Client: The target is the Holliday junction resolvase RecU from Burkholderia: MSIVWKDAESEFESFFAPFGKRAHVQRLTDTAYVRGSTGRAASFKDAQPSDYIITLEGTTFYAEVKSTQSEPSFPFSMIKKSQWAAARMVTAAGGHYRFYIRRETTKRWYVVPAVVFITHTAKSIRWHEIDGYLI

The starting antibody Fv, numbered sequentially along each chain, is: VH: QVQLQQSGTELKKPGASVKISCKATGYTFFYAIFEWIKQRPGHGLEWIGEIKLSNNKTNYNENFKGKATFTANTSSNTVYMQLSSLTSEDSAVYYCARFNLLIGDIYWGQGTLVTVSA VL: DIVMTQSQKFMSTSVGDRVSVTCKASQNIFGSGAWYQEKPGQSPKTLIYSGAERASGVPDRFTGSASGTDFTLTITNVQSEDLAEYFCQQRKYGPYTFGGGTKLEIK

A model of the two together, with the target as the first chain:
């Protein structure tokens, strides 16, 4: 028996389909690949601030998608250094940065503003501490 | 932009019922929860309960079970609250509010005044 | 039910001042708080949601913060149009209870 499982980013994008033109979902990619005439391949990556930039009902925000089997906590080690930097800078500028997290043991999603993680002092946050952000 | 339009003022006798509507402008919204709030002078704000527009799942404050009933028409993006067996204590302004599950913001309707008097 | 306490029912301030409206939850709500502004003759308007997220169109002089069970709405450079009643709400555990309100008067 096999279970066909939608990856987290595909499911995340599906959340915005009902909004039609009221939502704009822009995936950000950080891969640059250069294939030169000499036959040498060079690849390098510019870190992106998040997986997506989204405009929904007039509000534009950065969205970072994560998923984990971790229990009882979401580990902050899943957040890249570049994503922490972007989250802090965007928040300090008065912008919006949100984490969209699928808890794989329940298949349920949390929508967590970056400020919640930025102000948390531990290396992880328990799922019950963010139950208020469960969708 | 999102606007919530509630139905107009209601004047009712004790023992009657009333049905208030709340319509969101625009598109069908799968990740919306609509909430109802009661405001009486001197009693502050009371959360009555909520209805999730996508599946009609309701949650009621225990104090309003048997008093308030929520329904929705998802094709018209409209929710309803019915209040039964009205008494003078049901005289209040009733607000609907839309909670967007995807970003967590909350928009309020303009309120509906319900007056119950003999 | 979670009790949300706004111990100051009435506050008076002047244009240009900094003022803080406080709210205490009877138990940990894990940052799941909101702040609303109700101006005379108007319906409530969301200022802060999810503990510290500013709603669209709300000036940056309005700031929300949370520490444990203590929630604070800070208004800097107070303006005359800030004359309103301010309510906190917890949104962690149903029923989603409100504070009793704080009326801000501007001299």

All structures and binding effects here are computed, not measured.

What happens to binding with arginine in place of VH Tyr31 and tyrosine in place of VL Ser32? The old tyrosine rests on target Phe15, and the serine grazes target Tyr133.

Consultant: Predicted binding gets much weaker. No reliable bound structure emerges. Lost aromatic packing or crowding by the new tyrosine could be responsible, but the swaps can't be separated.

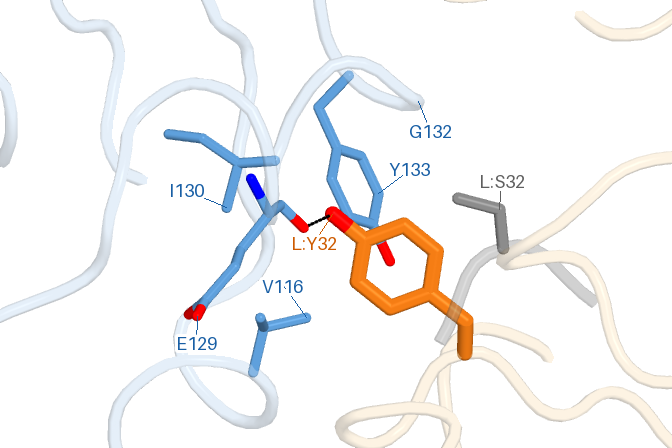
Tyrosine in place of VL Ser32 near target Glu129 and Tyr133, with the old side chain gray, the new one orange and target residues blue. These views use one predicted model apiece and draw its polar contacts as dashes; the text goes by what most predictions agree on, which may be fewer bonds.

Client: VH Ile103 sits against target Phe61 and Arg98. Would proline there, plus asparagine in place of VL Ser32 beside target Tyr133, disrupt binding?

Consultant: Yes, predicted binding is badly disrupted, and the antibody's placement becomes uncertain. Proline may distort CDR-H3 and undo the isoleucine's packing, though the asparagine could also contribute.

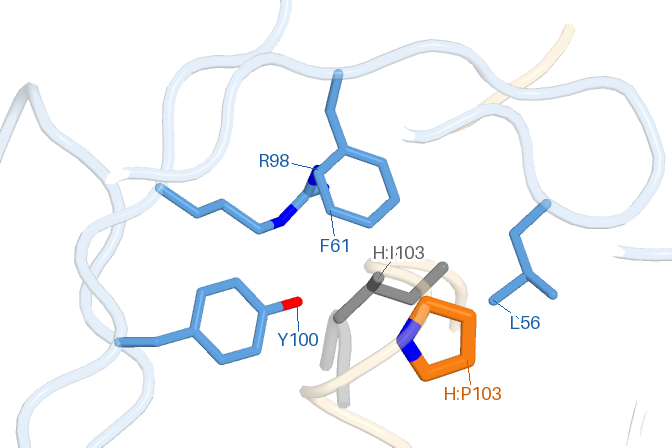
Proline in place of VH Ile103, with target Leu56, Phe61, Arg98 and Tyr100.

Client: VH Phe29 has no consistent target contact. Is the design with glutamate there predicted to bind better?

Consultant: No, predicted worse. Glutamate finds no partner either, so contacts don't explain it. The phenylalanine may support the shape of CDR-H1.

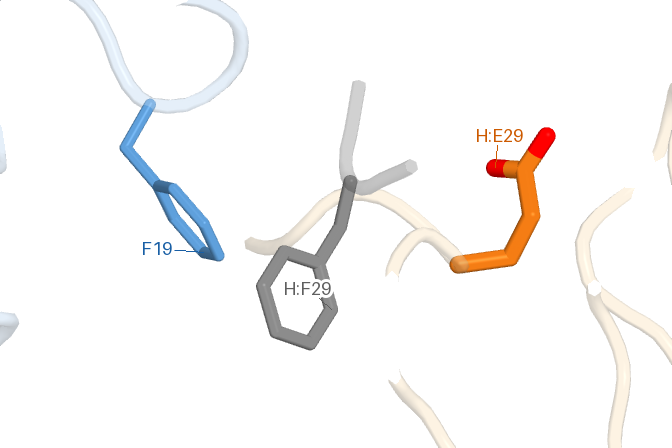
Glutamate in place of VH Phe29, with target Phe19.

Client: VH Arg98 forms a salt bridge with target Glu57. If I drop the design with isoleucine there, would I miss a better binder?

Consultant: No, drop it; predicted binding declines sharply. There is no dependable model of the complex, but isoleucine cannot form that salt bridge, which probably matters.

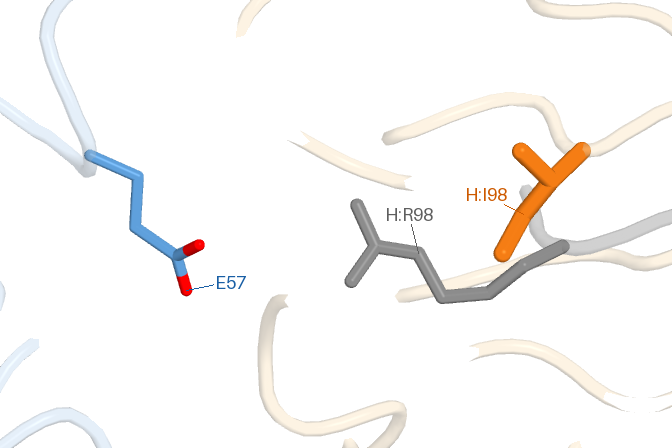
Isoleucine in place of VH Arg98, with target Glu57.

Client: What happens with histidine in place of VH Gly104, which has no regular contact with the target?

Consultant: Predicted binding improves, making this the current lead. The histidine lies against target Val111 and Tyr133, so its ring probably covers surface that glycine, lacking a side chain, leaves bare.

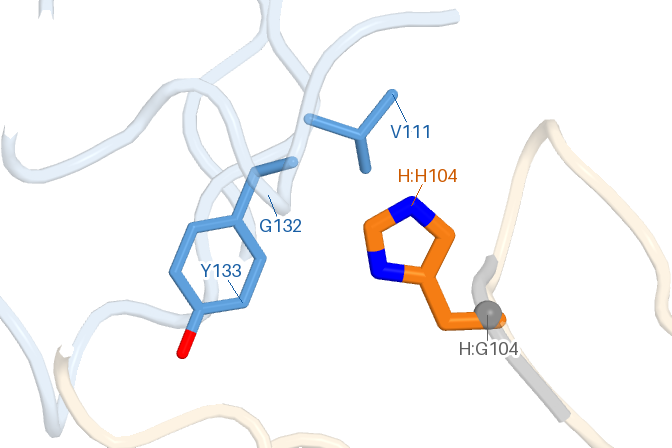
Histidine in place of VH Gly104, with target Val111, Gly132 and Tyr133.

Client: On that lead, would glutamate in place of VH Arg98, the partner of target Glu57, disrupt binding?

Consultant: Yes, modelled binding weakens. The glutamate doesn't engage the target, although VL Ser32 gains a hydrogen bond to target Tyr133. Together with the isoleucine result, this suggests a positive charge belongs opposite target Glu57.

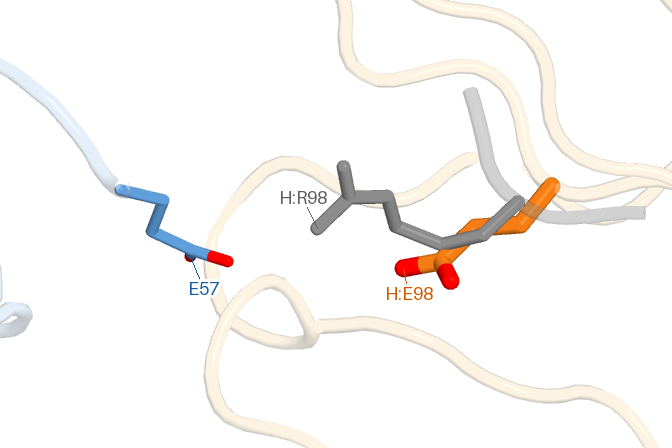
Glutamate in place of VH Arg98, with target Glu57.

Client: In the current lead, VH Tyr31 contacts target Phe15, Phe19 and Ile135. VL Glu53 hydrogen-bonds to target His96 and pairs with target Arg98. Is a design with leucine and tryptophan in their respective places predicted better?

Consultant: No, predicted worse. Leucine only brushes target Phe15 and Ile135. Tryptophan spreads over target His96, Tyr97, Arg98 and Pro113, but gives up the hydrogen bond and salt bridge. Either swap's losses could outweigh the added packing.

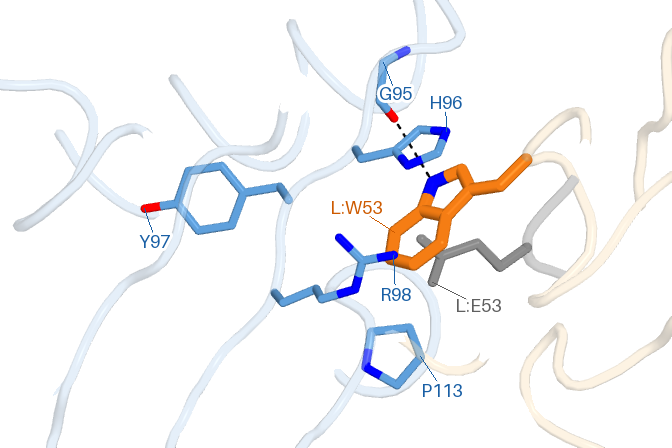
Tryptophan in place of VL Glu53, with target His96, Tyr97, Arg98 and Pro113.

Client: I'm tempted to drop arginine in place of VH Tyr27, which just reaches target Arg22 and Glu57. Would I miss a better binder?

Consultant: No, expected binding declines. The arginine lies against target Arg22 and makes a backbone hydrogen bond to it, but the neighboring positive charges may repel.

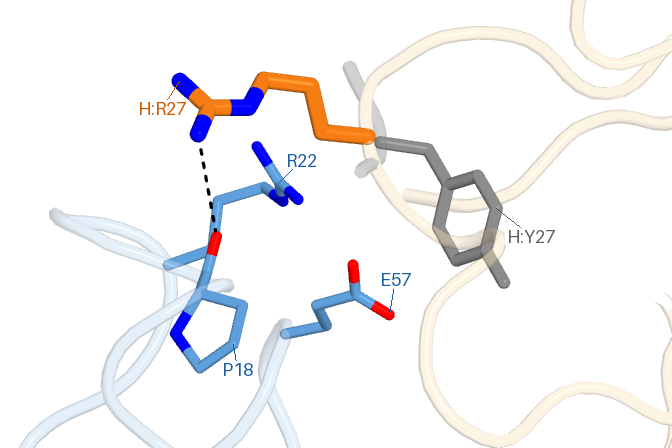
Arginine in place of VH Tyr27, with target Pro18, Arg22 and Glu57.

Client: And what happens with aspartate in place of that same VH Tyr27?

Consultant: Predicted binding gets weaker. Aspartate only skims target Arg22 and Glu57, and VH Ile103 loses its packing against target Arg98. Since both charges fare worse, the tyrosine ring itself may matter, perhaps by supporting the loop.

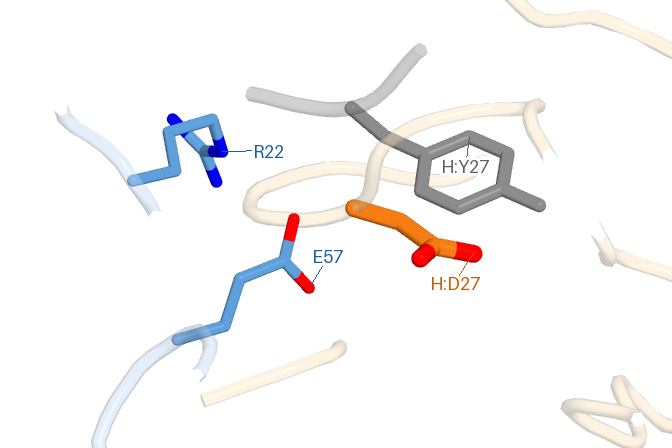
Aspartate in place of VH Tyr27, with target Arg22 and Glu57.

Client: VH Asn100 lightly touches target Leu56. Would tyrosine there disrupt binding?

Consultant: Yes, severely, the prediction says. Tyrosine reaches target Phe19, but VH Ile103 stops packing against target Arg98, and VH Lys52 comes near the similarly charged target Arg108. The bulky ring may shift how the antibody sits.

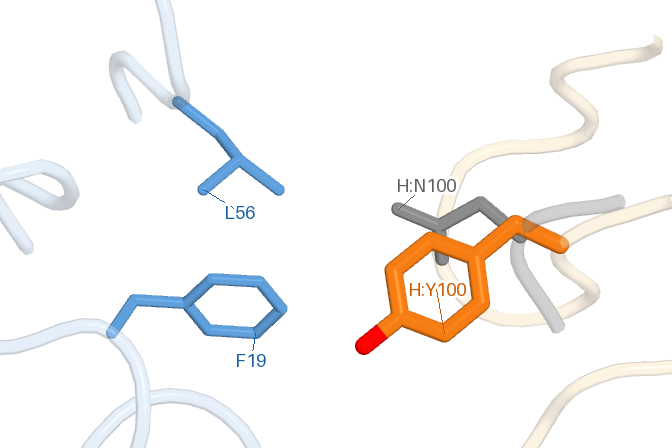
Tyrosine in place of VH Asn100, with target Phe19 and Leu56.

Client: Take serine in place of VH Tyr31, which meets target Phe15, Phe19 and Ile135, and glutamate in place of VL Arg54, which grazes target Gly94 and His96. Is that predicted better?

Consultant: No, predicted far worse. Serine loses those contacts, VH Phe30 leaves target Pro18, and the glutamate scarcely reaches target His96. Arginine, leucine and serine all point to a need for the ring at VH position 31, though each comes with a second swap.

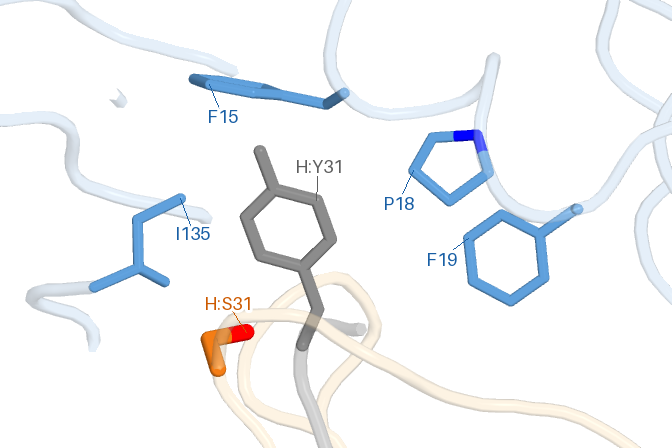
Serine in place of VH Tyr31, with target Phe15, Pro18, Phe19 and Ile135.

Client: VH Phe30 rests on target Pro18, and VL Glu53 holds target His96 and Arg98. Would I miss a better binder by skipping the design with lysine and aspartate in their respective places?

Consultant: No, it's predicted to bind about the same, so the current lead stays. Lysine loses the proline contact. Aspartate keeps the salt bridge and the packing on target His96, without the hydrogen bond. Retaining the charge may suffice, or new backbone hydrogen bonds involving VH Ile103 and His104 may compensate.

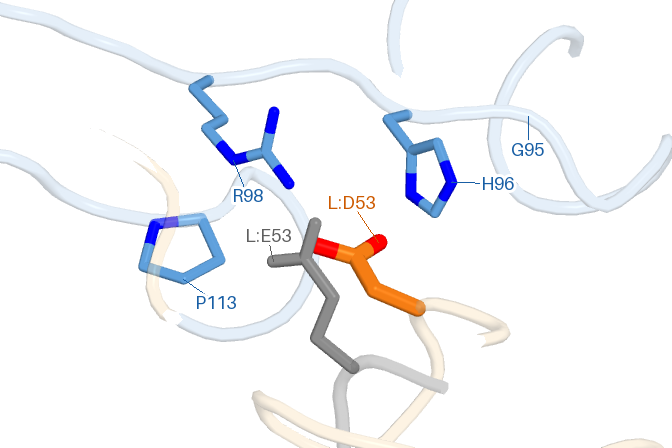
Aspartate in place of VL Glu53, with target His96, Arg98 and Pro113.

Client: What happens with valine in place of VL Phe30 and leucine in place of VL Gly31? The phenylalanine leans on target His128 and Glu129, while the glycine brushes target Tyr133.

Consultant: Predicted binding improves greatly, and both swaps join the current lead. Valine keeps contact with target Glu129, and leucine meets target Val116. Both, along with VL Ser32, make backbone hydrogen bonds to target Tyr133, and that serine also bonds to the backbone of target Gly132.

CDR-L1 seems to settle closer, outweighing the loss of the VL Ser50 contact with target Pro113 and the VL Lys92 bond to target His128. Neither swap can take the credit alone.

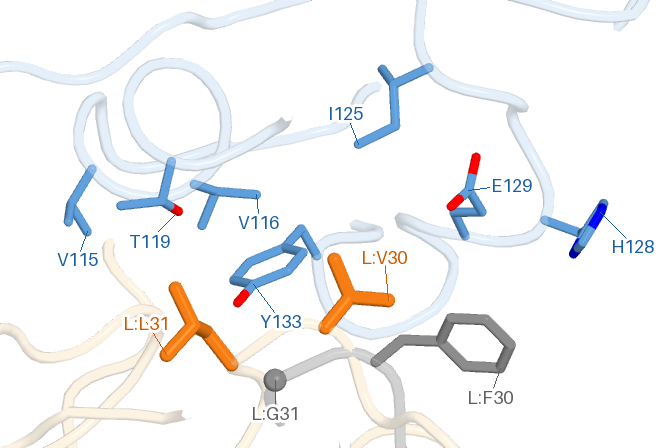
Valine and leucine in place of VL Phe30 and Gly31, with target Val116, His128, Glu129 and Tyr133.

Client: Would valine in place of VL Gly33, which has no stable target contact, disrupt binding?

Consultant: No, modelled binding looks undisturbed, and the current lead stands. Valine doesn't engage the target either. VL Lys92 regains its bond to target His128, while VL Ser32 loses some contact with target Gly132 and Tyr133, so the changes may cancel.

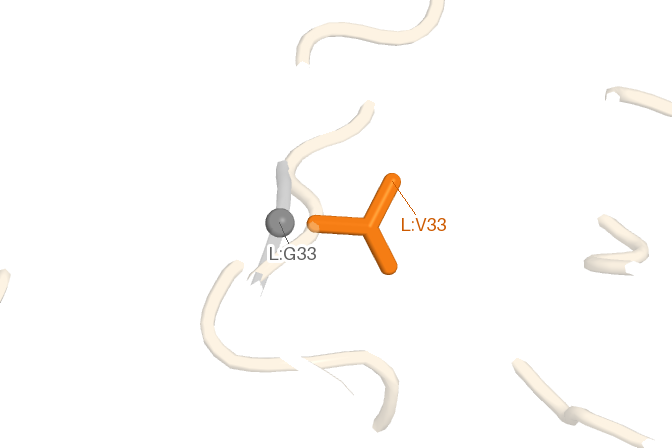
Valine in place of VL Gly33, with no target residue close enough to draw.

Client: VH Leu102 nestles among target Phe15, Phe16, Phe19 and Ile135, with a backbone hydrogen bond to target Tyr100. Is methionine there predicted better?

Consultant: No, predicted far worse. Methionine keeps the bond and most of the packing, trading target Phe19 for Tyr100. Those modest changes hardly explain so large a drop; branched leucine may fit more snugly than flexible methionine.

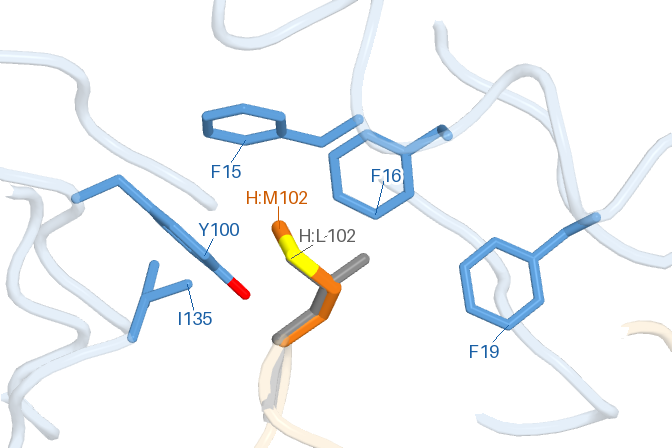
Methionine in place of VH Leu102, with target Phe15, Phe16, Phe19, Tyr100 and Ile135.

Client: Which design comes out best overall?

Consultant: The one with histidine in place of VH Gly104, valine in place of VL Phe30 and leucine in place of VL Gly31. It is predicted to bind far better than the start, with a confidently modelled interface: VH: QVQLQQSGTELKKPGASVKISCKATGYTFFYAIFEWIKQRPGHGLEWIGEIKLSNNKTNYNENFKGKATFTANTSSNTVYMQLSSLTSEDSAVYYCARFNLLIHDIYWGQGTLVTVSA VL: DIVMTQSQKFMSTSVGDRVSVTCKASQNIVLSGAWYQEKPGQSPKTLIYSGAERASGVPDRFTGSASGTDFTLTITNVQSEDLAEYFCQQRKYGPYTFGGGTKLEIK

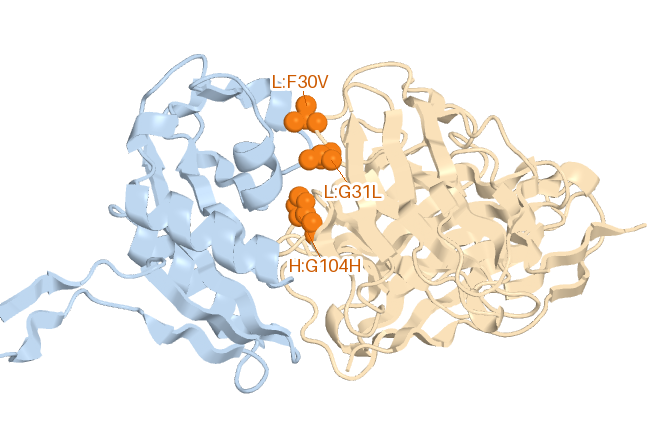
The final complex, with the target pale blue, the binder pale orange and the side chains that differ from the start as orange spheres.

Client: So what does this target want from a binder?

Consultant: The predictions favor a hydrophobic CDR-H3, with VH Leu101 on target Ile135, VH Leu102 among the target's phenylalanines, and VH Ile103 against target Leu56, Phe61 and Arg98. VH His104 adds a ring against target Val111 and Tyr133 and a hydrogen bond to the backbone of target Leu134. In CDR-L1, they favor aliphatic VL Val30 and Leu31 together, with the loop's backbone bonded to target Tyr133.

Around that core, they favor positive VH Arg98 opposite target Glu57 and, less certainly, an acidic residue at VL position 53 opposite target Arg98 and aromatic VH Tyr31 on target Phe15. They argue against charges in place of VH Tyr27 or Phe29, a bulky ring in place of VH Asn100, methionine in place of VH Leu102, and probably proline in place of VH Ile103.